# Designing a nanobody against a phage tail assembly chaperone

The target was a phage tail assembly chaperone from Castellaniella, or possibly one domain of it.

Target sequence: MAIKLEPNPTFRATVTIQPPGDGKPFDIDCEFRHKTTEQRDEFAKSTKNDLDAVREILVGWKDDAVPYSDDVLATLIGNYPSAAVAFVGTYLRELMGARRGN

Starting nanobody (both chains numbered sequentially): QVQLQESGGGLVQAGGSLRLSCAASGRTSGIKLVGWFRQAPGKEREFVAAIGWNVNYSNYADSVKGRFTISRDNAKNTVYLQMNSLKPEDTAVYYCAAYVVTSSGSFSFYWGQGTQVTVSS

Folding the sequences together gives this model.
Amino acid sequence: MAIKLEPNPTFRATVTIQPPGDGKPFDIDCEFRHKTTEQRDEFAKSTKNDLDAVREILVGWKDDAVPYSDDVLATLIGNYPSAAVAFVGTYLRELMGARRGN
Amino acid sequence: QVQLQESGGGLVQAGGSLRLSCAASGRTSGIKLVGWFRQAPGKEREFVAAIGWNVNYSNYADSVKGRFTISRDNAKNTVYLQMNSLKPEDTAVYYCAAYVVTSSGSFSFYWGQGTQVTVSS
Repeated sequence: MAIKLEPNPTFRATVTIQPPGDGKPFDIDCEFRHKTTEQRDEFAKSTKNDLDAVREILVGWKDDAVPYSDDVLATLIGNYPSAAVAFVGTYLRELMGARRGN
Repeated sequence: QVQLQESGGGLVQAGGSLRLSCAASGRTSGIKLVGWFRQAPGKEREFVAAIGWNVNYSNYADSVKGRFTISRDNAKNTVYLQMNSLKPEDTAVYYCAAYVVTSSGSFSFYWGQGTQVTVSS
């Protein structure tokens, strides 16, 4: 008997959200899904709506005042034009960037 | 449908500079983020830098921070990567890619064909 349990590993990264105008940026301590090489290639090539794309990479975040939920994420993306960009950009930097050694 | 065309690659000596351009055409109204990625032979594609199209956002890989600067000219639908203090390990094909969201909330990630950068020692 072989039961394959394949929980997606995660990693943490800080996402900085720039409010509209001259507002002070704020940070969100996020947990993201680690993707295998094949999954990264598929994500980098795939078409998804913006909420589903962020949901595919974001597990959640740590914030005492505003706990994570799907509805809160949708509200944040709707209220902050930079939010989806910041989540996706941070994810790409962390997963496809500084972690690659020679 | 968004088309991306990179240009500005070439051969340069270590310590030199190059400026890459990524020109976007087609349905560019939904562009949210443009990024630069690179791939050296035998290696996986890696993130270099990204810039927000209509929002104040930029981000760099640690290996290029302080040496590379990403910028944009939205009137020309073009993103630039200024590469200074180039090193042989920067040798790669550089690709731009665009994250595009439509008014209906659809999301697409489009890639250019790449431009070769070769840094000699």

All structures and binding effects described here were computed, and only experiments could confirm them.

Round 1. The first swap was Leu33 to Phe, in the nanobody's CDR1 loop. The starting design had no reliable placement on the target, so the leucine had no known partners. The modelled interaction got weaker, and the start remained the parent sequence. The variant was equally hard to place, leaving no contacts to explain the loss.

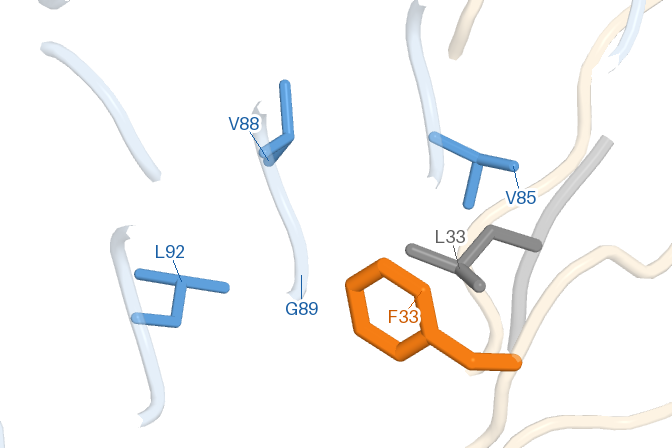
Leu33 to Phe near target Val85, Val88, Gly89 and Leu92, with the old side chain gray, the new one orange and target residues blue. Throughout, dashed lines are the polar contacts of just the one model drawn; some don't hold up in repeat predictions, and the text doesn't count them.

Round 2. Gly52 in CDR2, also without defined partners, was changed to Glu. This weakened the modelled interaction and was dropped. Glutamate adds bulk and charge where there had been no side chain, either of which might have been unwelcome, but the binding position was still too uncertain to tell.

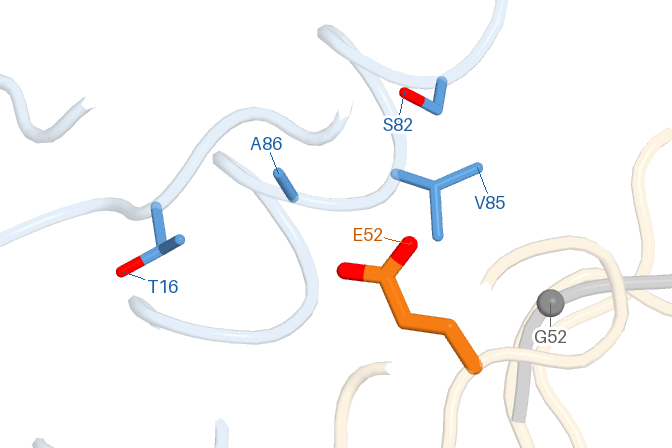
Gly52 to Glu, with target Thr16, Ser82, Val85 and Ala86.

Round 3. Three swaps came together: Tyr57 to Gln and Asn59 to Glu in CDR2, and Ser106 to Gln in CDR3. None of the old residues had established contacts. The modelled interaction stayed about level, and the parent sequence was kept. With the nanobody still unsettled, little could be learned about these positions.

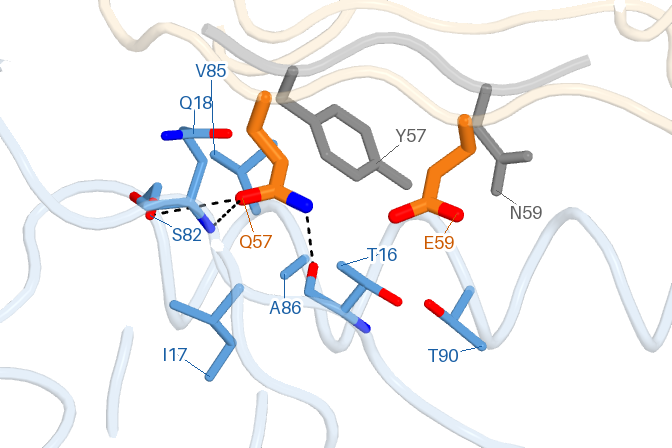
Tyr57 to Gln and Asn59 to Glu, with target residues including Gln18, Val85, Ala86 and Thr90.

Round 4. Phe109 in CDR3, whose partners were unknown, became Ser. The modelled interaction hardly changed, so the phenylalanine stayed. The serine made no consistent contact with the target, and the aromatic ring had apparently been contributing little at this stage.

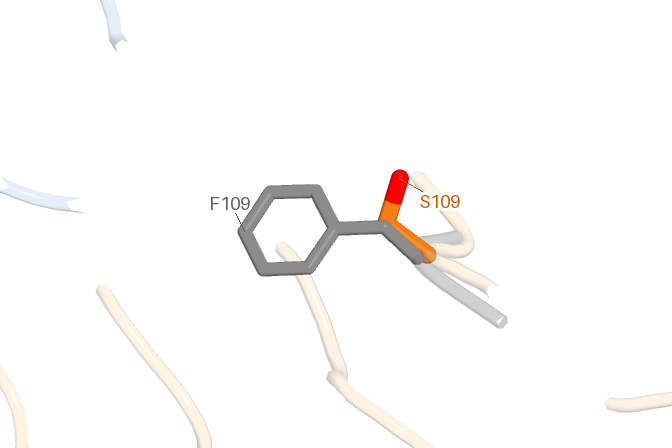
Phe109 to Ser, with the old binder laid onto the new pose and no target residue close enough to draw.

Round 5. Asn59 to Glu was paired with Phe107 to Glu in CDR3, again at positions with no assignable contacts. The modelled interaction was neither stronger nor weaker, and neither swap was kept. The added negative charges had not given the nanobody a definite docking site.

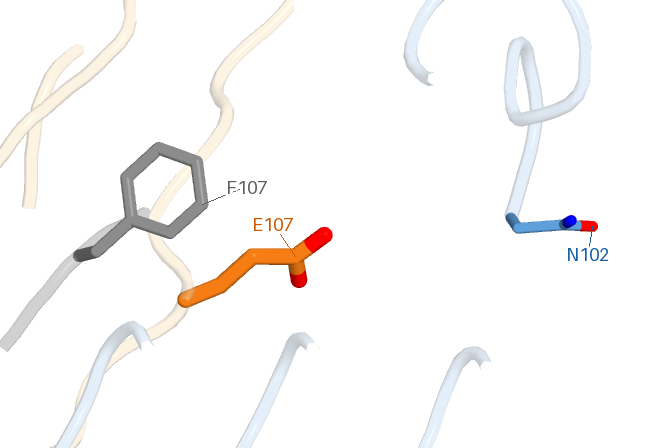
Phe107 to Glu near target Asn102, with the old binder laid onto the new pose.

Round 6. Gly105 in CDR3, as yet unplaced against the target, was changed to Asp. The modelled interaction got stronger, and this variant became the parent sequence. The nanobody now had a discernible position, although the aspartate only grazed target Thr47. So light a touch did not explain the gain. Replacing a flexible glycine may have narrowed the range of shapes the loop could adopt.

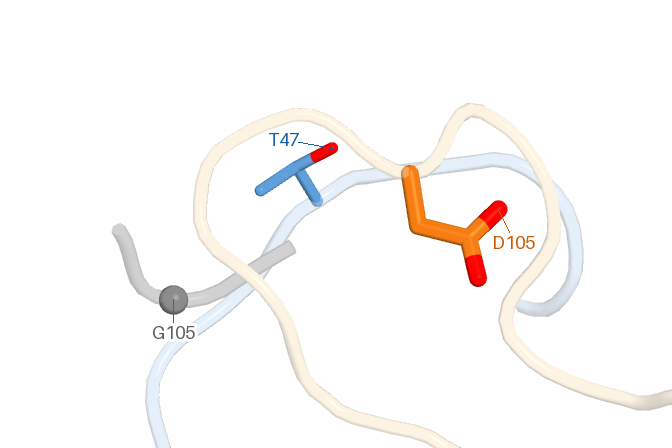
Gly105 to Asp beside target Thr47, with the old binder laid onto the new pose.

Round 7. Val101 in CDR3, which rested against target Asn49, was swapped for Pro. The modelled interaction held steady, and the valine was retained. Proline leaned on the neighboring target Asp50 instead, so one small nonpolar contact seemed to have been traded for another of similar worth.

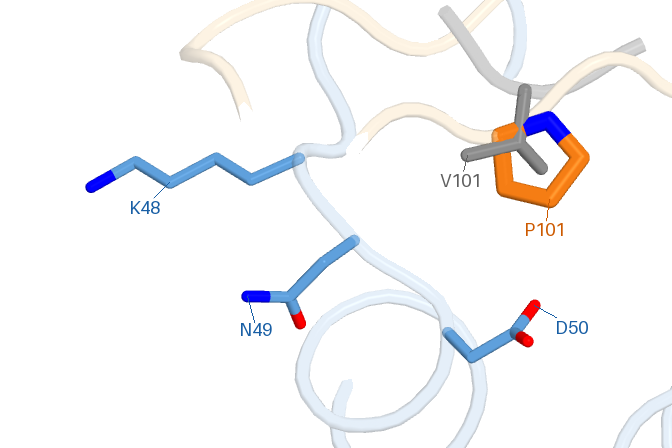
Val101 to Pro, with target Lys48, Asn49 and Asp50.

Round 8. Gly52 to Asp was combined with Val101 to Ile. The glycine had brushed target Val85, while the valine lay against target Asn49. A much weaker modelled interaction resulted, and both swaps were discarded. The nanobody lost its defined placement. Neither swap was tested alone, but round 2 cast suspicion on position 52, where an acidic side chain would probably sit poorly beside the target's nonpolar valine.

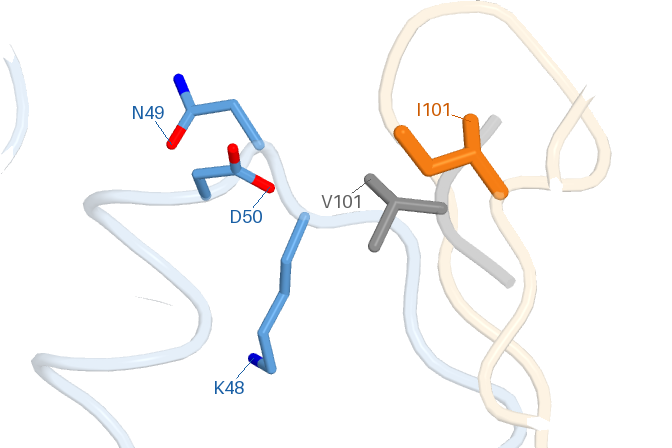
Val101 to Ile, with target Lys48, Asn49 and Asp50.

Round 9. Ser106, which skimmed the target from Ala44 to Thr47, became Gly. The modelled interaction was essentially unchanged, as was the parent sequence. Glycine still grazed target Ala44 and Thr47. The nanobody's Phe107 gained packing and a backbone hydrogen bond with target Ala44, while its Phe109 lost packing there and its Tyr57 lost a hydrogen bond to target Thr90. These shifts may have cancelled out.

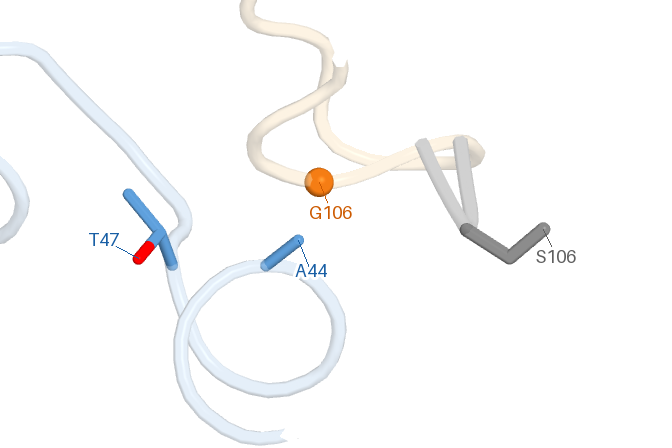
Ser106 to Gly near target Ala44 and Thr47, with the old binder laid onto the new pose.

Round 10. Tyr57 was changed to Val. The tyrosine had lain along a target helix, covering Val85, Ala86 and Gly89 and hydrogen bonding to the backbone of Thr90. The modelled interaction got weaker, and the swap was set aside. The variant could no longer be placed reliably. Valine is short and has no hydroxyl, so it probably could not replace an anchor that had become useful once the nanobody settled.

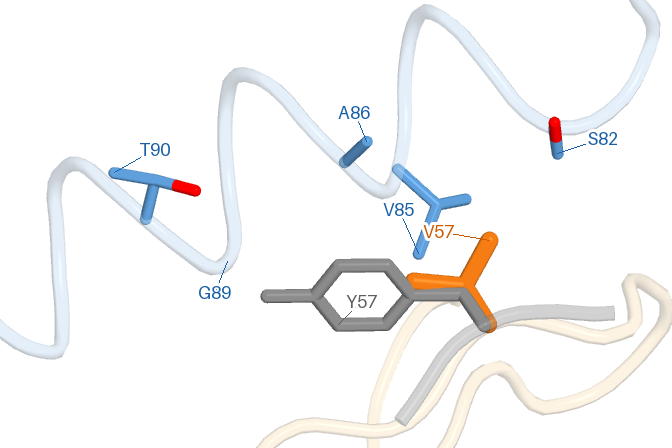
Tyr57 to Val, with target Ser82, Val85, Ala86, Gly89 and Thr90.

Round 11. In CDR3, Tyr99 packed against target Val88 and was swapped for Asn. This made the modelled interaction weaker, so the parent sequence stood. The binding position again became uncertain, plausibly because a small polar amide was a poor substitute for a ring against a hydrophobic surface.

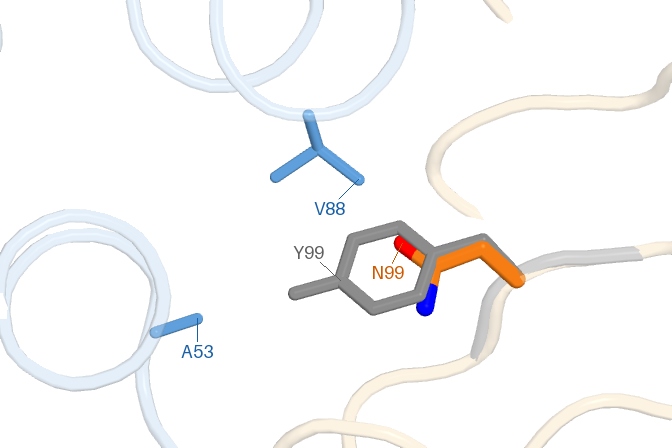
Tyr99 to Asn near target Ala53 and Val88, with the variant laid onto the earlier design's pose.

Round 12. The same Tyr99, with its contact to target Val88, was next changed to Trp. The modelled interaction became much stronger, and the variant took over as the parent sequence. Tryptophan kept target Val88 and also reached Ala53, Ala84 and Val85. Its broad double ring probably filled a nonpolar patch that tyrosine had only partly covered.

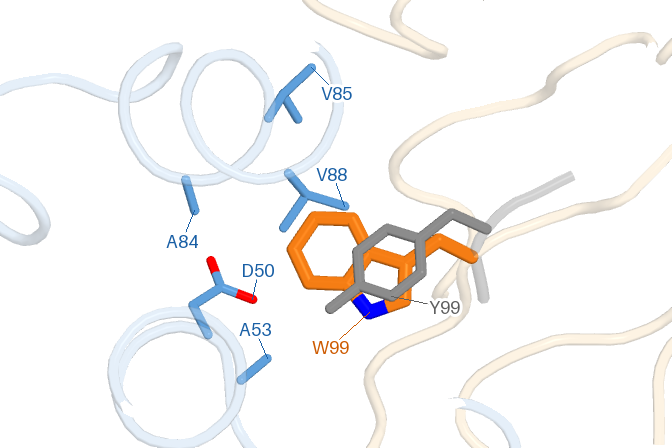
Tyr99 to Trp, with target Asp50, Ala53, Ala84, Val85 and Val88.

Round 13. Asn56 to Ile in CDR2 was made alongside Phe107 to Thr. The asparagine had no lasting partner, and the phenylalanine lay against target Lys45. The modelled interaction strengthened, and both swaps entered the parent sequence. Ile56 met target Gln18. Thr107 packed against target Asn49 and hydrogen bonded to the backbone of target Lys48 through both its own backbone and its side chain. A small hydroxyl-bearing residue may have suited this polar loop, although the gain could not be assigned to either swap.

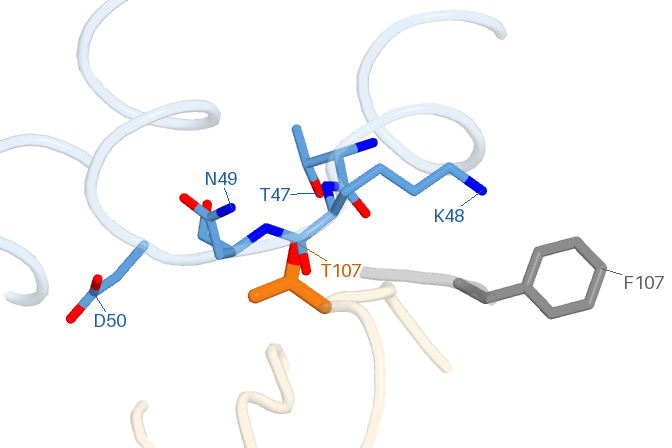
Phe107 to Thr near target Thr47, Lys48, Asn49 and Asp50, with the old binder laid onto the new pose.

Round 14. Trp99, by now touching target Asp50, Ala53, Ala84, Val85 and Val88, was swapped for Phe. The modelled interaction got much weaker, and tryptophan stayed. Phenylalanine reached only target Ala53 and Val88. Taken with the tyrosine and asparagine results, this suggested that the site needed a large ring surface, and that being aromatic was not enough.

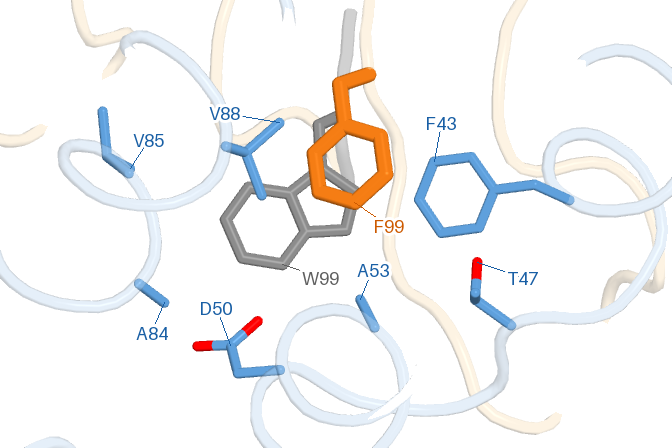
Trp99 to Phe, with target residues including Asp50, Ala53, Ala84, Val85 and Val88.

Round 15. Thr107 to Ser was combined with Phe109 to Tyr. The threonine had engaged target Lys48 and Asn49, and the phenylalanine had packed against target Phe43, Ala44 and Leu92, with a backbone hydrogen bond to Ala44. Little changed in the modelled interaction, and the pair was not adopted. Ser107 merely brushed target Ala44, Lys45 and Thr47, while Tyr109 kept the packing with target Ala44 and Leu92. The contacts did not explain why losing hydrogen bonds had no clear cost.

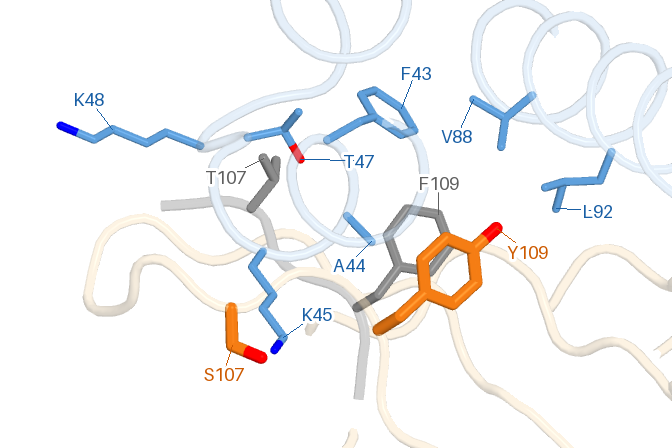
Thr107 to Ser and Phe109 to Tyr, with target residues including Phe43, Ala44, Lys48 and Leu92.

Round 16. The swaps were Lys32 to Leu in CDR1, Val101 to Arg and Ser106 to Asp. Lys32 had formed a salt bridge with target Asp50 and packed against target Val85. Val101 had rested on target Asn49, and Ser106 had grazed target Lys48. The modelled interaction got stronger, and all three passed into the parent sequence. Arg101 took over the salt bridge, while Leu32 kept only a faint touch on target Val85. Asp106 settled against target Thr47, and the nanobody's Thr107 now reached target Asp50. The aspartate may have been better paired from CDR3, but this round could not separate the swaps.

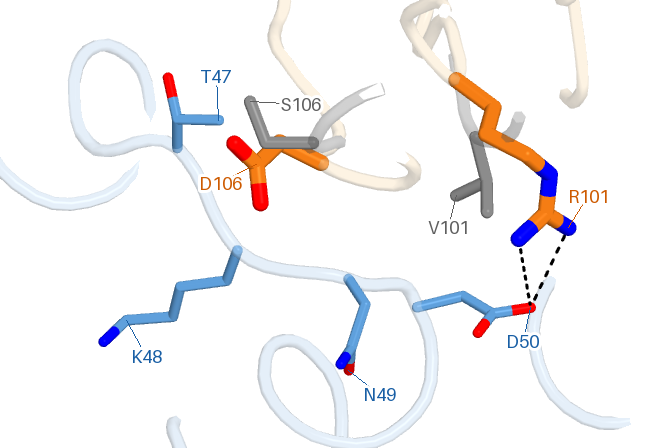
Val101 to Arg and Ser106 to Asp, with target Thr47, Lys48, Asn49 and Asp50.

Round 17. Arg101, the salt-bridge partner of target Asp50, became His. The modelled interaction weakened, and the arginine was kept. Histidine still touched the aspartate but formed no salt bridge. It is shorter and mostly uncharged at neutral pH, so the loss pointed to the value of a positive charge here, at least with Lys32 gone from the nanobody.

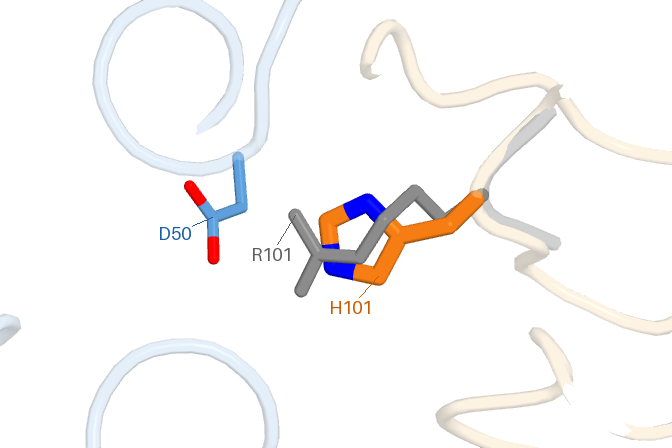
Arg101 to His beside target Asp50.

Round 18. Tyr57 was swapped for Leu. It had still been covering target Val85, Ala86 and Gly89 and bonding to the backbone of target Thr90. The modelled interaction was far weaker, and the swap was rejected. Leucine kept only target Val85 and Ala86. Elsewhere, the nanobody's Leu33 left target Val88, and its Asn59 and Tyr60 lost hydrogen bonds to target Arg93. A new backbone hydrogen bond from its Asp105 to target Asn49 did not compensate. The tyrosine had probably been holding this whole side of the nanobody against the helix.

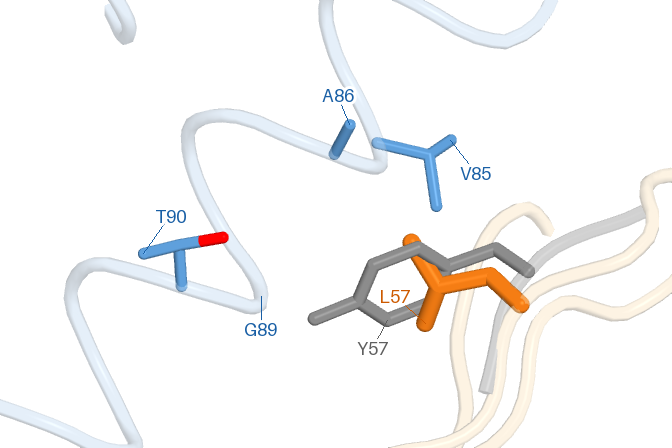
Tyr57 to Leu, with target Val85, Ala86, Gly89 and Thr90.

Round 19. Ser108 in CDR3, in light contact with target Ala44 and Lys45, was changed to Thr. A stronger modelled interaction followed, and the swap was kept. Threonine hydrogen bonded to the backbone of target Ala44 and Ser46. The nanobody's Asp106 gained packing with target Lys48, although its Phe109 lost target Phe43. Serine also has a hydroxyl, so threonine's extra methyl group may have helped by holding that group in a useful orientation.

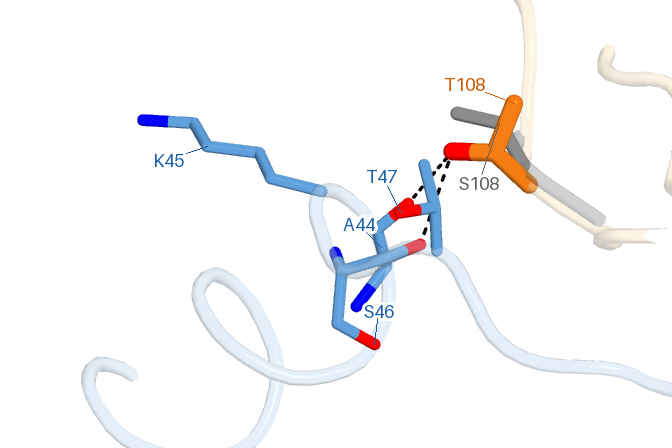
Ser108 to Thr, with target Ala44, Lys45, Ser46 and Thr47.

The round 19 variant was the best design overall, with a confidently predicted interface and a modelled interaction much stronger than at the start. It carried Lys32 to Leu, Asn56 to Ile, Tyr99 to Trp, Val101 to Arg, Gly105 to Asp, Ser106 to Asp, Phe107 to Thr and Ser108 to Thr.

Final nanobody: QVQLQESGGGLVQAGGSLRLSCAASGRTSGILLVGWFRQAPGKEREFVAAIGWNVIYSNYADSVKGRFTISRDNAKNTVYLQMNSLKPEDTAVYYCAAWVRTSSDDTTFYWGQGTQVTVSS

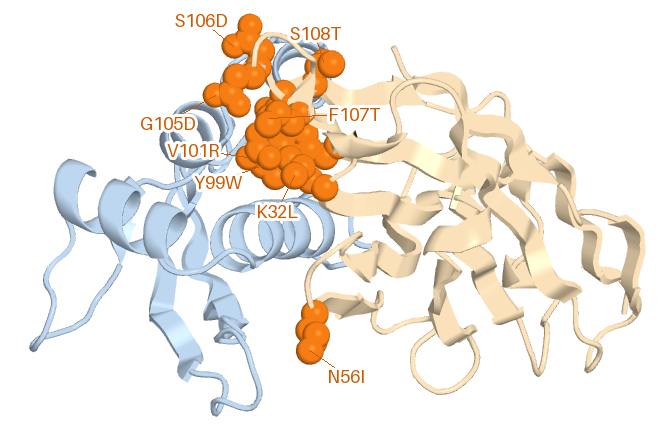
The final complex, with the target pale blue, the binder pale orange and side chains that differ from the start shown as orange spheres.

The predictions favored two aromatic anchors on the target's helical face. Nanobody position 99 needed tryptophan to cover the patch around target Ala84 and Val88. Position 57 did best with tyrosine, which lay across target Val85, Ala86 and Gly89 and hydrogen bonded to the backbone of target Gly89 and Thr90. Beside the tryptophan, target Asp50 called for a positive partner, supplied by the nanobody's Arg101.

Along the target's Ala44 to Asn49 stretch, the models favored compact polar side chains that could bond to the backbone, particularly the nanobody's Thr108 and, less certainly, Thr107. Its Asp105 also helped, apparently indirectly. The final model drew further support from nanobody Phe37, Arg45 and Phe47 around target Met96, and from salt bridges joining nanobody Glu44 to target Arg40 and nanobody Asp62 to target Arg93, though these framework positions were never varied.

The predictions argued against smaller side chains at nanobody position 99, aliphatic replacements for Tyr57, histidine in place of Arg101 and, more tentatively, an acidic residue in place of Gly52.